The surface covered by this nanobody lay on a peptidase C26 family protein from Actinomycetes. It took in the two ends of the target chain, an arginine-rich helix and a neighbouring acidic loop.

Target sequence: MNDERPVIAVTLDFSILPGFVHWKDMFRGLVAADAVPLAIDCGRPRTDLEHLLSTVDGLLISGGSDVDPALYGGDTNDPLVTRINRDLDENELTALRIARTRGIPVLAICRGAQLTNVALGGTLYADLARDRQGETRHSRSEKALARALHLVTIEAGTLLAKWMGVDGTVAVNSQHHQGIRVLASSARAAAYTDDGLTEAFEIDDEDIVAVQWHPEVLWRTEAHAMQLLRGFANRCAQSALGV

Starting nanobody: QVQLQESGGGLVAAGGSLRLSCAASGNLSNIDRIGWYRQAPGKERELVASITSNGRTGYADSVKGRFTISRDNAKNTVYLAMASLKPEDTAVYYCAAVVARKNLDIPRRRGEPDYWGQGTQVTVSS

Folding the sequences together gives this model.
């Protein structure tokens, strides 16, 4: 079908790059999935995203800072919302719009899933522990991220299940304090915790999949994480040729 | 704003060759890719081959090694060279184009070409 590896643009914030090891694992995971990752620094003002994204085959919206509450009607003075970068928010919103207009697949991870939900009109819990009550903290050390921490149920018949090659109950890692509160009406929830927190969603006919966990850290040890990256990369290659 | 016109179809014996042409006209500045699709009687339309604006090509497994897609930018024409034809290749062949959209608020659905040609019949006799 497609004889060339897909080029996947990865949005990230170079201002926090030295302390965010997830991006090293992400790039290695995409290479292991037979893709060519292309880093795009979205942490500073850009006016060239349409040009940069005109020829890529897919978009990965990665983790990072908290999403600006102004974007979803949250409290802009919330003391638990930290490290807001409005340039990152603006650039990732623009990248998502370009990807949707081009019709290239999108995988959104952790912050990327939250940003994507907000872009589509949804909202977030600013802090799960404070705002949803009864939820344990999901933050763990970098070493603990390589291990599954809680269960999610992957809904059968979803694009997520197809890319992962499984449905039903799987164990995933977690490193986030925010979460999806109201899912955008255009999106379909694709994974839940047993207490009902949305942990993944999709827009099936646009090839958009968003996950709250970190497959880019788990792919060396968890088959479902490797397969999610591989399913995404394969979809990018097929989509580039009109499949 | 983009018009596509196929030509080159016809009747050919099994094992034979044909070359289809897709002439593009109108506003061509924003074409992202052009593809050849086919629809056999009683079957759904399927992608056969495609070529992107930067020259990447792809083929359905059923035609790989037998069909070649190419482009002549001077003539704004995309070709599908078909060799070693089989009766199973009998279908109406359509050219289709995907263009870059200027309005970022209009998302593209999966597998949705923007423009289609009228089709050209290929019949492979046994």
């Amino acid at each position: 079908m497609n004889d060339e590896r897909p080029v996947i643009a990865v949005t990230l914030d170079f201002s926090i790059l030295p302390g965010f090891v997830h991006w090293k694992d992400m790039f290695r995971g995409l290479v292991a999935a037979d893709a060519v990752p292309l880093a795009i620094d979205c942490g500073r003002p850009r006016t060239d995203l349409e040009h940069l994204l005109s020829t890529v085959d897919g978009l990965l919206i990665s983790g990072g800072s908290d999403v600006d509450p102004a974007l979803y009607g949250g409290d802009t003075n919330d003391p638990l919302v930290t490290r807001i970068n409005r340039d990152l928010d603006e650039n990732e919103l623009t990248a998502l719009r370009i990807a949707r207009t081009r019709g290239i697949p999108v995988l959104a991870i952790c912050r990327g899933a939250q940003l994507t939900n907000v872009a589509l009109g949804g909202t977030l819990y600013a802090d799960l522990a404070r705002d949803r009550q009864g939820e344990t903290r999901h933050s763990r050390s970098e070493k603990a991220l390589a291990r599954a921490l809680h269960l999610v149920t992957i809904e059968a018949g979803t694009l997520l299940a197809k890319w992962m090659g499984v449905d039903g109950t799987v164990a995933v890692n977690s490193q986030h304090h925010q979460g999806i509160r109201v899912l955008a009406s255009s999106a379909r929830a694709a994974a839940y915790t047993d207490d009902g927190l949305t942990e993944a969603f999709e827009i099936d006919d646009e090839d958009i999949v968003a996950v709250q966990w970190h497959p880019e850290v788990l792919w060396r040890t968890e088959a479902h994480a490797m397969q999610l990256l591989r399913g995404f990369a394969n979809r990018c290659a097929q989509s580039a040729l009109g499949v | 704003q983009v018009q596509l016109q196929e030509s080159g179809g016809g009747l050919v014996a099994a094992g034979g060759s044909l070359r289809l042409s897709c002439a593009a006209s109108g506003n061509l500045s924003n074409i992202d890719r052009i593809g050849w699709y086919r629809q056999a009687p009683g079957k759904e339309r399927e992608l056969v081959a495609s070529i992107t604006s930067n020259g990447r090509t792809g083929y359905a497994d059923s035609v790989k090694g037998r069909f070649t897609i190419s482009r002549d930018n001077a003539k704004n024409t995309v070709y599908l060279a078909m060799a070693s034809l089989k009766p199973e290749d009998t279908a109406v062949y359509y050219c289709a184009a995907v263009v870059a959209r200027k309005n970022l608020d209009i998302p593209r659905r999966r597998g949705e070409p923007d423009y289609w040609g009228q089709g050209t019949q290929v019949t492979v006799s046994s």

All structures and binding outcomes described here were computed rather than measured. Residues are numbered sequentially along each chain, not by an antibody scheme.

At the start, CDR3 lay along the target's R97 to G103 and reached its D204, D205 and D207, while CDR1, CDR2 and the framework met the chain ends. Each design was made from, and compared with, the best so far, called the template.

## Design 1: R33->P

The nanobody's R33, in CDR1, rested against the target's L241 and G242. Changing it to proline was expected to weaken the complex, and the template stood. The variant could not be placed reliably, so contacts offered no explanation, though proline may have distorted the local backbone.

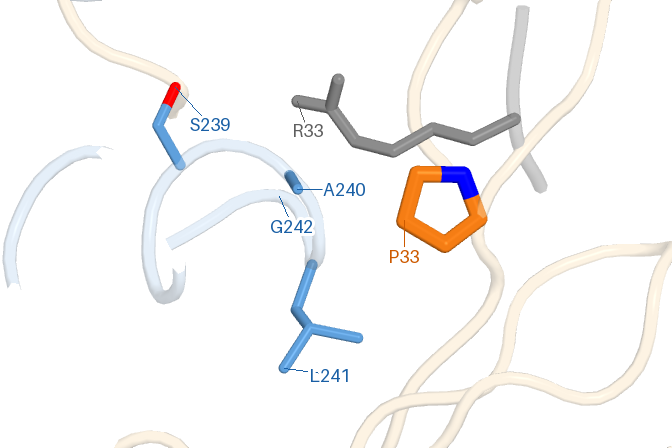
R33->P near target L241 and G242, with the old side chain gray, the new one orange and target residues blue. Each close-up shows one of several predicted models, with close polar atoms joined by dashes; the text counts only contacts that most of the models share.

## Design 2: T52->P and P107->Y

T52 in CDR2 grazed the target's A240 and L241, and P107 in CDR3 lay against its R100. Our model suggested that the pair of changes greatly hindered recognition, and neither was kept. No dependable binding arrangement emerged. Adding one proline and removing another could have reshaped either loop, but the two effects were not separable.

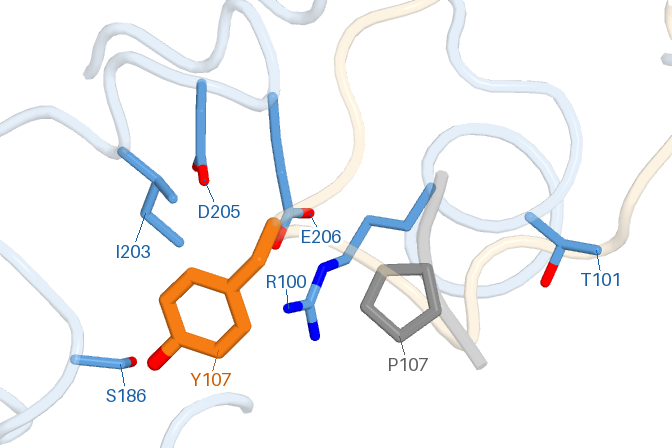
P107->Y laid onto the template's pose, near target R100, T101, D205 and E206.

## Design 3: R33->L

R33, the nanobody's contact with target L241 and G242, was this time changed to leucine. Our calculations indicated that this favored complex formation, and the design became the template. L33 packed against L241 alone. A compact, uncharged side chain probably suited that nonpolar partner better than arginine did, without the backbone restrictions of proline.

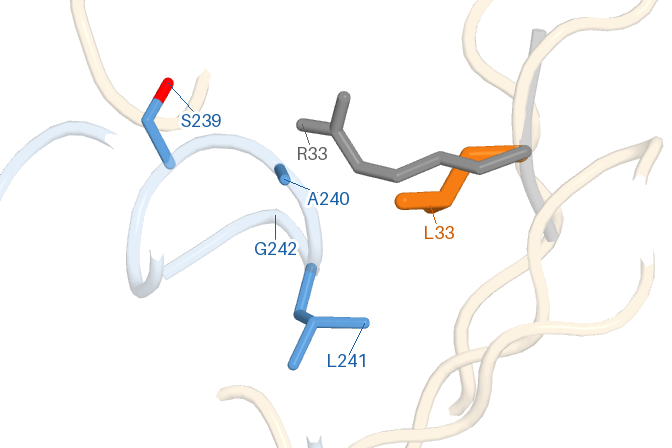
R33->L beside target S239, A240, L241 and G242.

## Design 4: I106->L

I106 in CDR3 made only a glancing contact with the target's T101. Its change to leucine was expected to weaken the complex severely, and was dropped. The variant had no reliable placement from which to read a cause. Isoleucine branches at the beta carbon and leucine does not, so the change may have altered the loop's preferred shape.

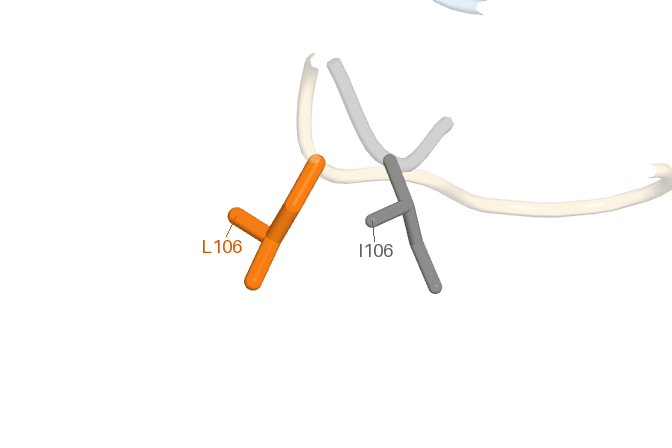
I106->L, with no target residue close enough to be drawn.

## Design 5: D32->L

D32 in CDR1 had no lasting contact with the target. Our model suggested that leucine here made little difference to recognition, so the template was retained. L32 brushed the target's R102, presumably too lightly to matter.

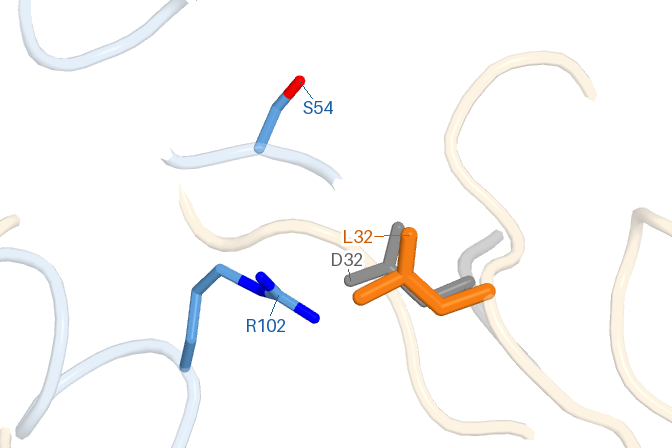
D32->L with target S54 and R102.

## Design 6: L104->T and R108->Q

In CDR3, L104 lay against the target's R97, I98 and T101, with a backbone hydrogen bond to T101. The nanobody's R108 leaned on target R102 and G103 and bonded backbone to backbone with R100. Our calculations indicated that the two changes together strongly disfavored complex formation, and both were discarded. The binding geometry became uncertain. Shorter side chains may have covered the helix less well, although neither change was tested alone.

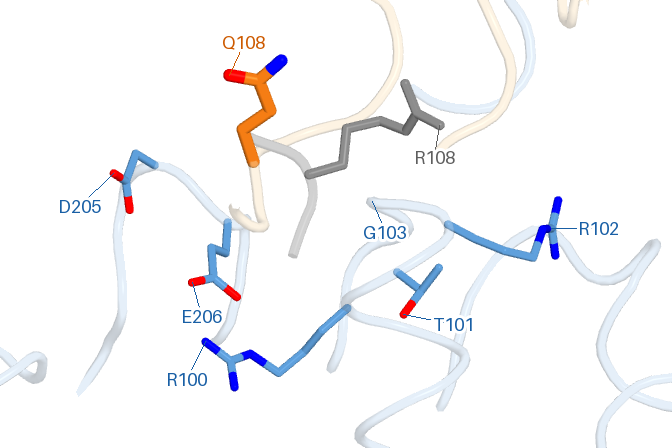
R108->Q near target R100, R102, G103 and D205.

## Design 7: N30->D and D32->L

Neither N30 nor D32 in CDR1 engaged the target consistently. Changing both was expected to leave the complex essentially unchanged, and the template stayed. D30 and L32 also found no steady partner, suggesting that this stretch lay outside the working interface.

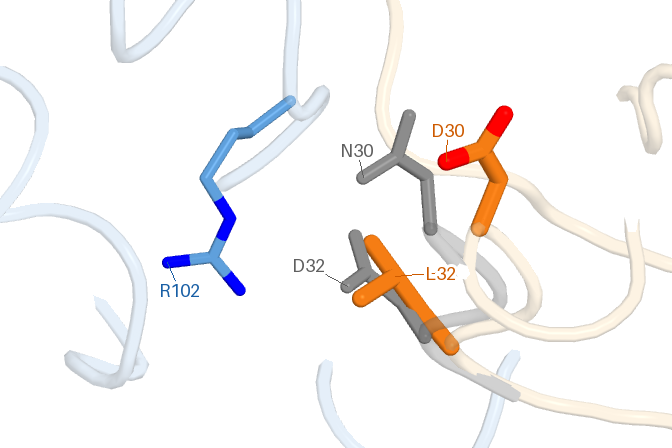
N30->D and D32->L with target R102.

## Design 8: P107->L

The nanobody's P107, which sat against target R100, was now changed on its own. Our model suggested that leucine sharply hindered recognition, so proline remained. No trustworthy pose was found. As with tyrosine in Design 2, the loop may have missed the proline ring's restraint, or lacked room for a larger side chain.

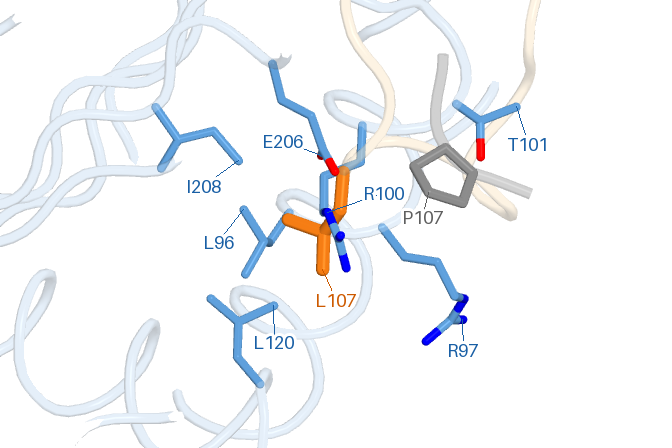
P107->L laid onto the template's pose, near target R97, R100, T101 and E206.

## Design 9: G58->E

G58 in CDR2 just reached the target's M1 and L241. Our calculations indicated that glutamate strongly disfavored complex formation, and it was not kept. The nanobody could no longer be positioned with confidence. A long, charged side chain plausibly fitted poorly beside these nonpolar residues.

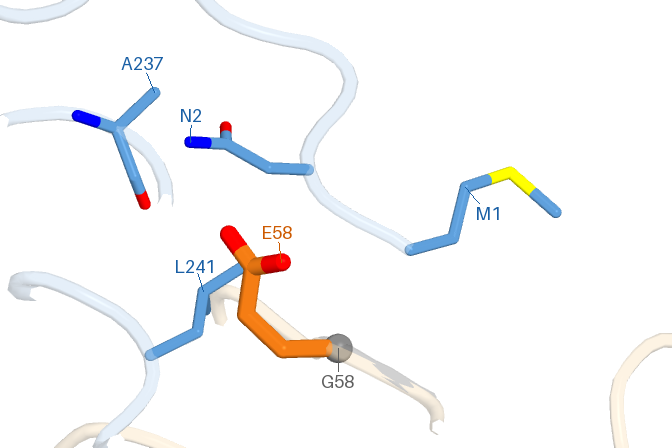
G58->E laid onto the template's pose, near target M1, N2, A237 and L241.

## Design 10: G58->A and I106->T

The nanobody's G58 skimmed target M1 and L241, and its I106 skimmed T101. The combined changes were expected to strengthen the complex, and both joined L33 in the new template.

A58 settled against target L241, as did the nanobody's R56, while T106 still touched T101 only lightly. In exchange, R56 lost its salt bridge to target D57, and the nanobody's L47 and L104 lost contact with G242 and I98, respectively. Alanine's methyl group may have fitted where glutamate could not, and threonine preserved the beta branching that leucine lacked. Neither change could be credited alone.

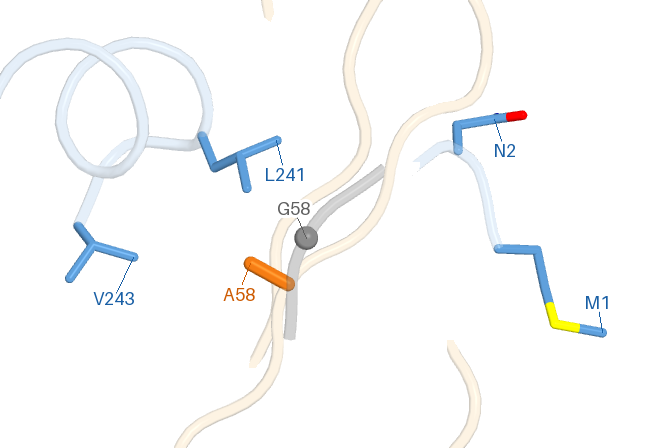
G58->A with target M1, N2, L241 and V243.

## Design 11: G55->S and R108->E

G55 in CDR2 had no regular partner. R108 in CDR3 lay against target R102 and G103 and hydrogen-bonded to the backbones of R100 and R102. Our model suggested that these changes greatly hindered recognition, and the template stood. No reliable complex was obtained. Charge reversal near the acidic loop was a plausible cause, but an effect of S55 could not be excluded.

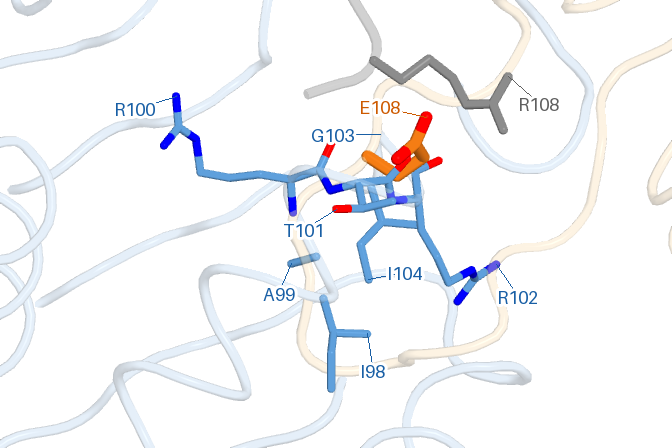
R108->E laid onto the template's pose, near target R100, T101, R102 and G103.

## Design 12: A58->G and P113->V

The nanobody's A58 rested on target L241, whereas P113 in CDR3 made no persistent contact. Our calculations indicated that restoring glycine while introducing valine favored complex formation. This became the template, with L33 and T106 retained.

G58 only grazed L241, and V113 had no steady partner. The nanobody's R56 left L241 and regained its salt bridge to D57, and its L47 and L104 recovered their lost contacts. Its P107 lost a contact with target E206, and its R108 lost the hydrogen bond to R102. These trades did not clearly explain the gain, though valine may have acted through the shape of CDR3.

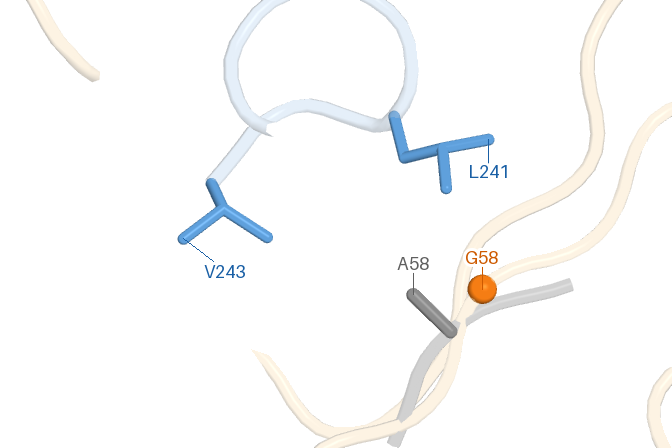
A58->G beside target L241 and V243.

## Design 13: L33->F and R109->Y

The nanobody's L33 touched target L241, and R109 in CDR3 lay against D205 in a salt bridge. The two aromatic replacements were expected to weaken the complex substantially, and were set aside.

F33 met G242 instead of L241, and Y109 contacted D205 and E206 without a salt bridge. The nanobody's L47 and R101 also lost contact with G242 and T101, respectively. Lost charge pairing, excess bulk at position 33, or both could have been responsible.

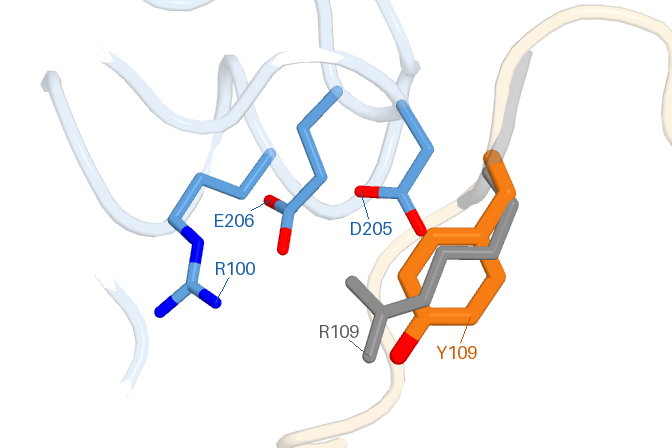
R109->Y with target R100, D205 and E206.

## Design 14: R56->K

R56 in CDR2 lay against target E4 and formed salt bridges with E4 and D57. Our model suggested that lysine hindered recognition, so arginine was retained. K56 made only faint contacts with the target's D3, E4, D57 and L241. Positive charge alone was apparently insufficient, perhaps because arginine's broad guanidinium group spans separate carboxylates more readily.

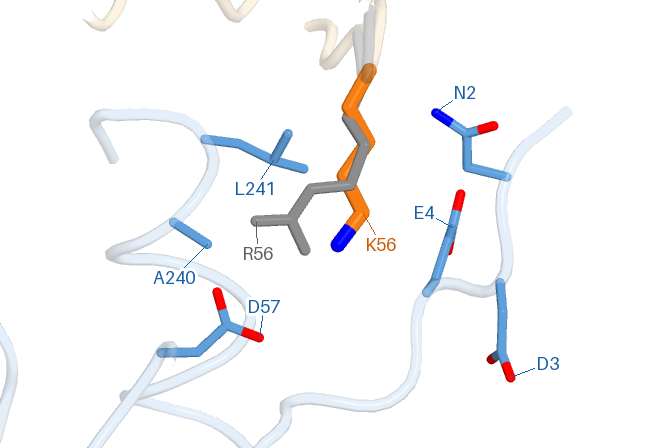
R56->K among target D3, E4, D57 and L241.

## What the predictions favored

Design 12 was the best overall, carrying R33->L, I106->T and P113->V. Its interface was modelled with confidence, and its predicted binding was far better than that of the starting nanobody.

Final nanobody: QVQLQESGGGLVAAGGSLRLSCAASGNLSNIDLIGWYRQAPGKERELVASITSNGRTGYADSVKGRFTISRDNAKNTVYLAMASLKPEDTAVYYCAAVVARKNLDTPRRRGEVDYWGQGTQVTVSS

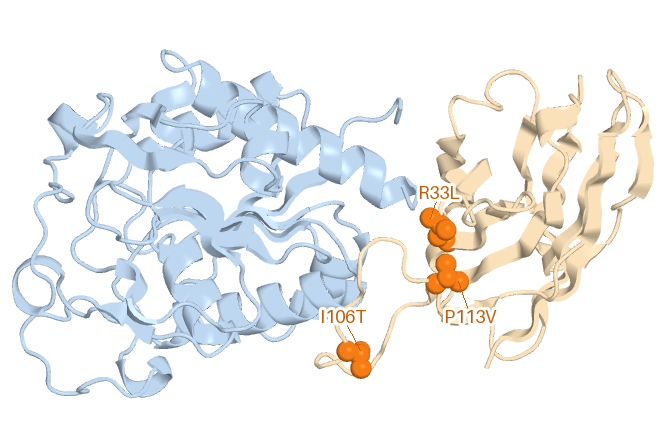
The final complex, with the target pale blue, the nanobody pale orange and side chains that differ from the start as orange spheres.

At the target's C-terminal end, the predictions favored a medium-sized nonpolar residue, L33, against L241, supported by the nanobody's L47 and S50. They also favored a very small residue at binder position 58, and arginine at 56 to bridge target E4 and D57.

CDR3 carried most of the remaining interface. Its L104, P107 and R108 covered the helix and its end, while R109 and R110 paired with the acidic loop. Of these, only P107 was changed alone, and R110 was never changed. Beta-branched residues at 106 fared better than leucine, and valine at 113 accompanied a gain, both possibly through loop shape.

The predictions argued against proline at 33, lysine at 56, glutamate at 58 and leucine at 106 or 107. With less certainty, because the changes came in pairs, they also argued against an aromatic ring at 33, shortening L104, or removing the positive charge at 108 or 109.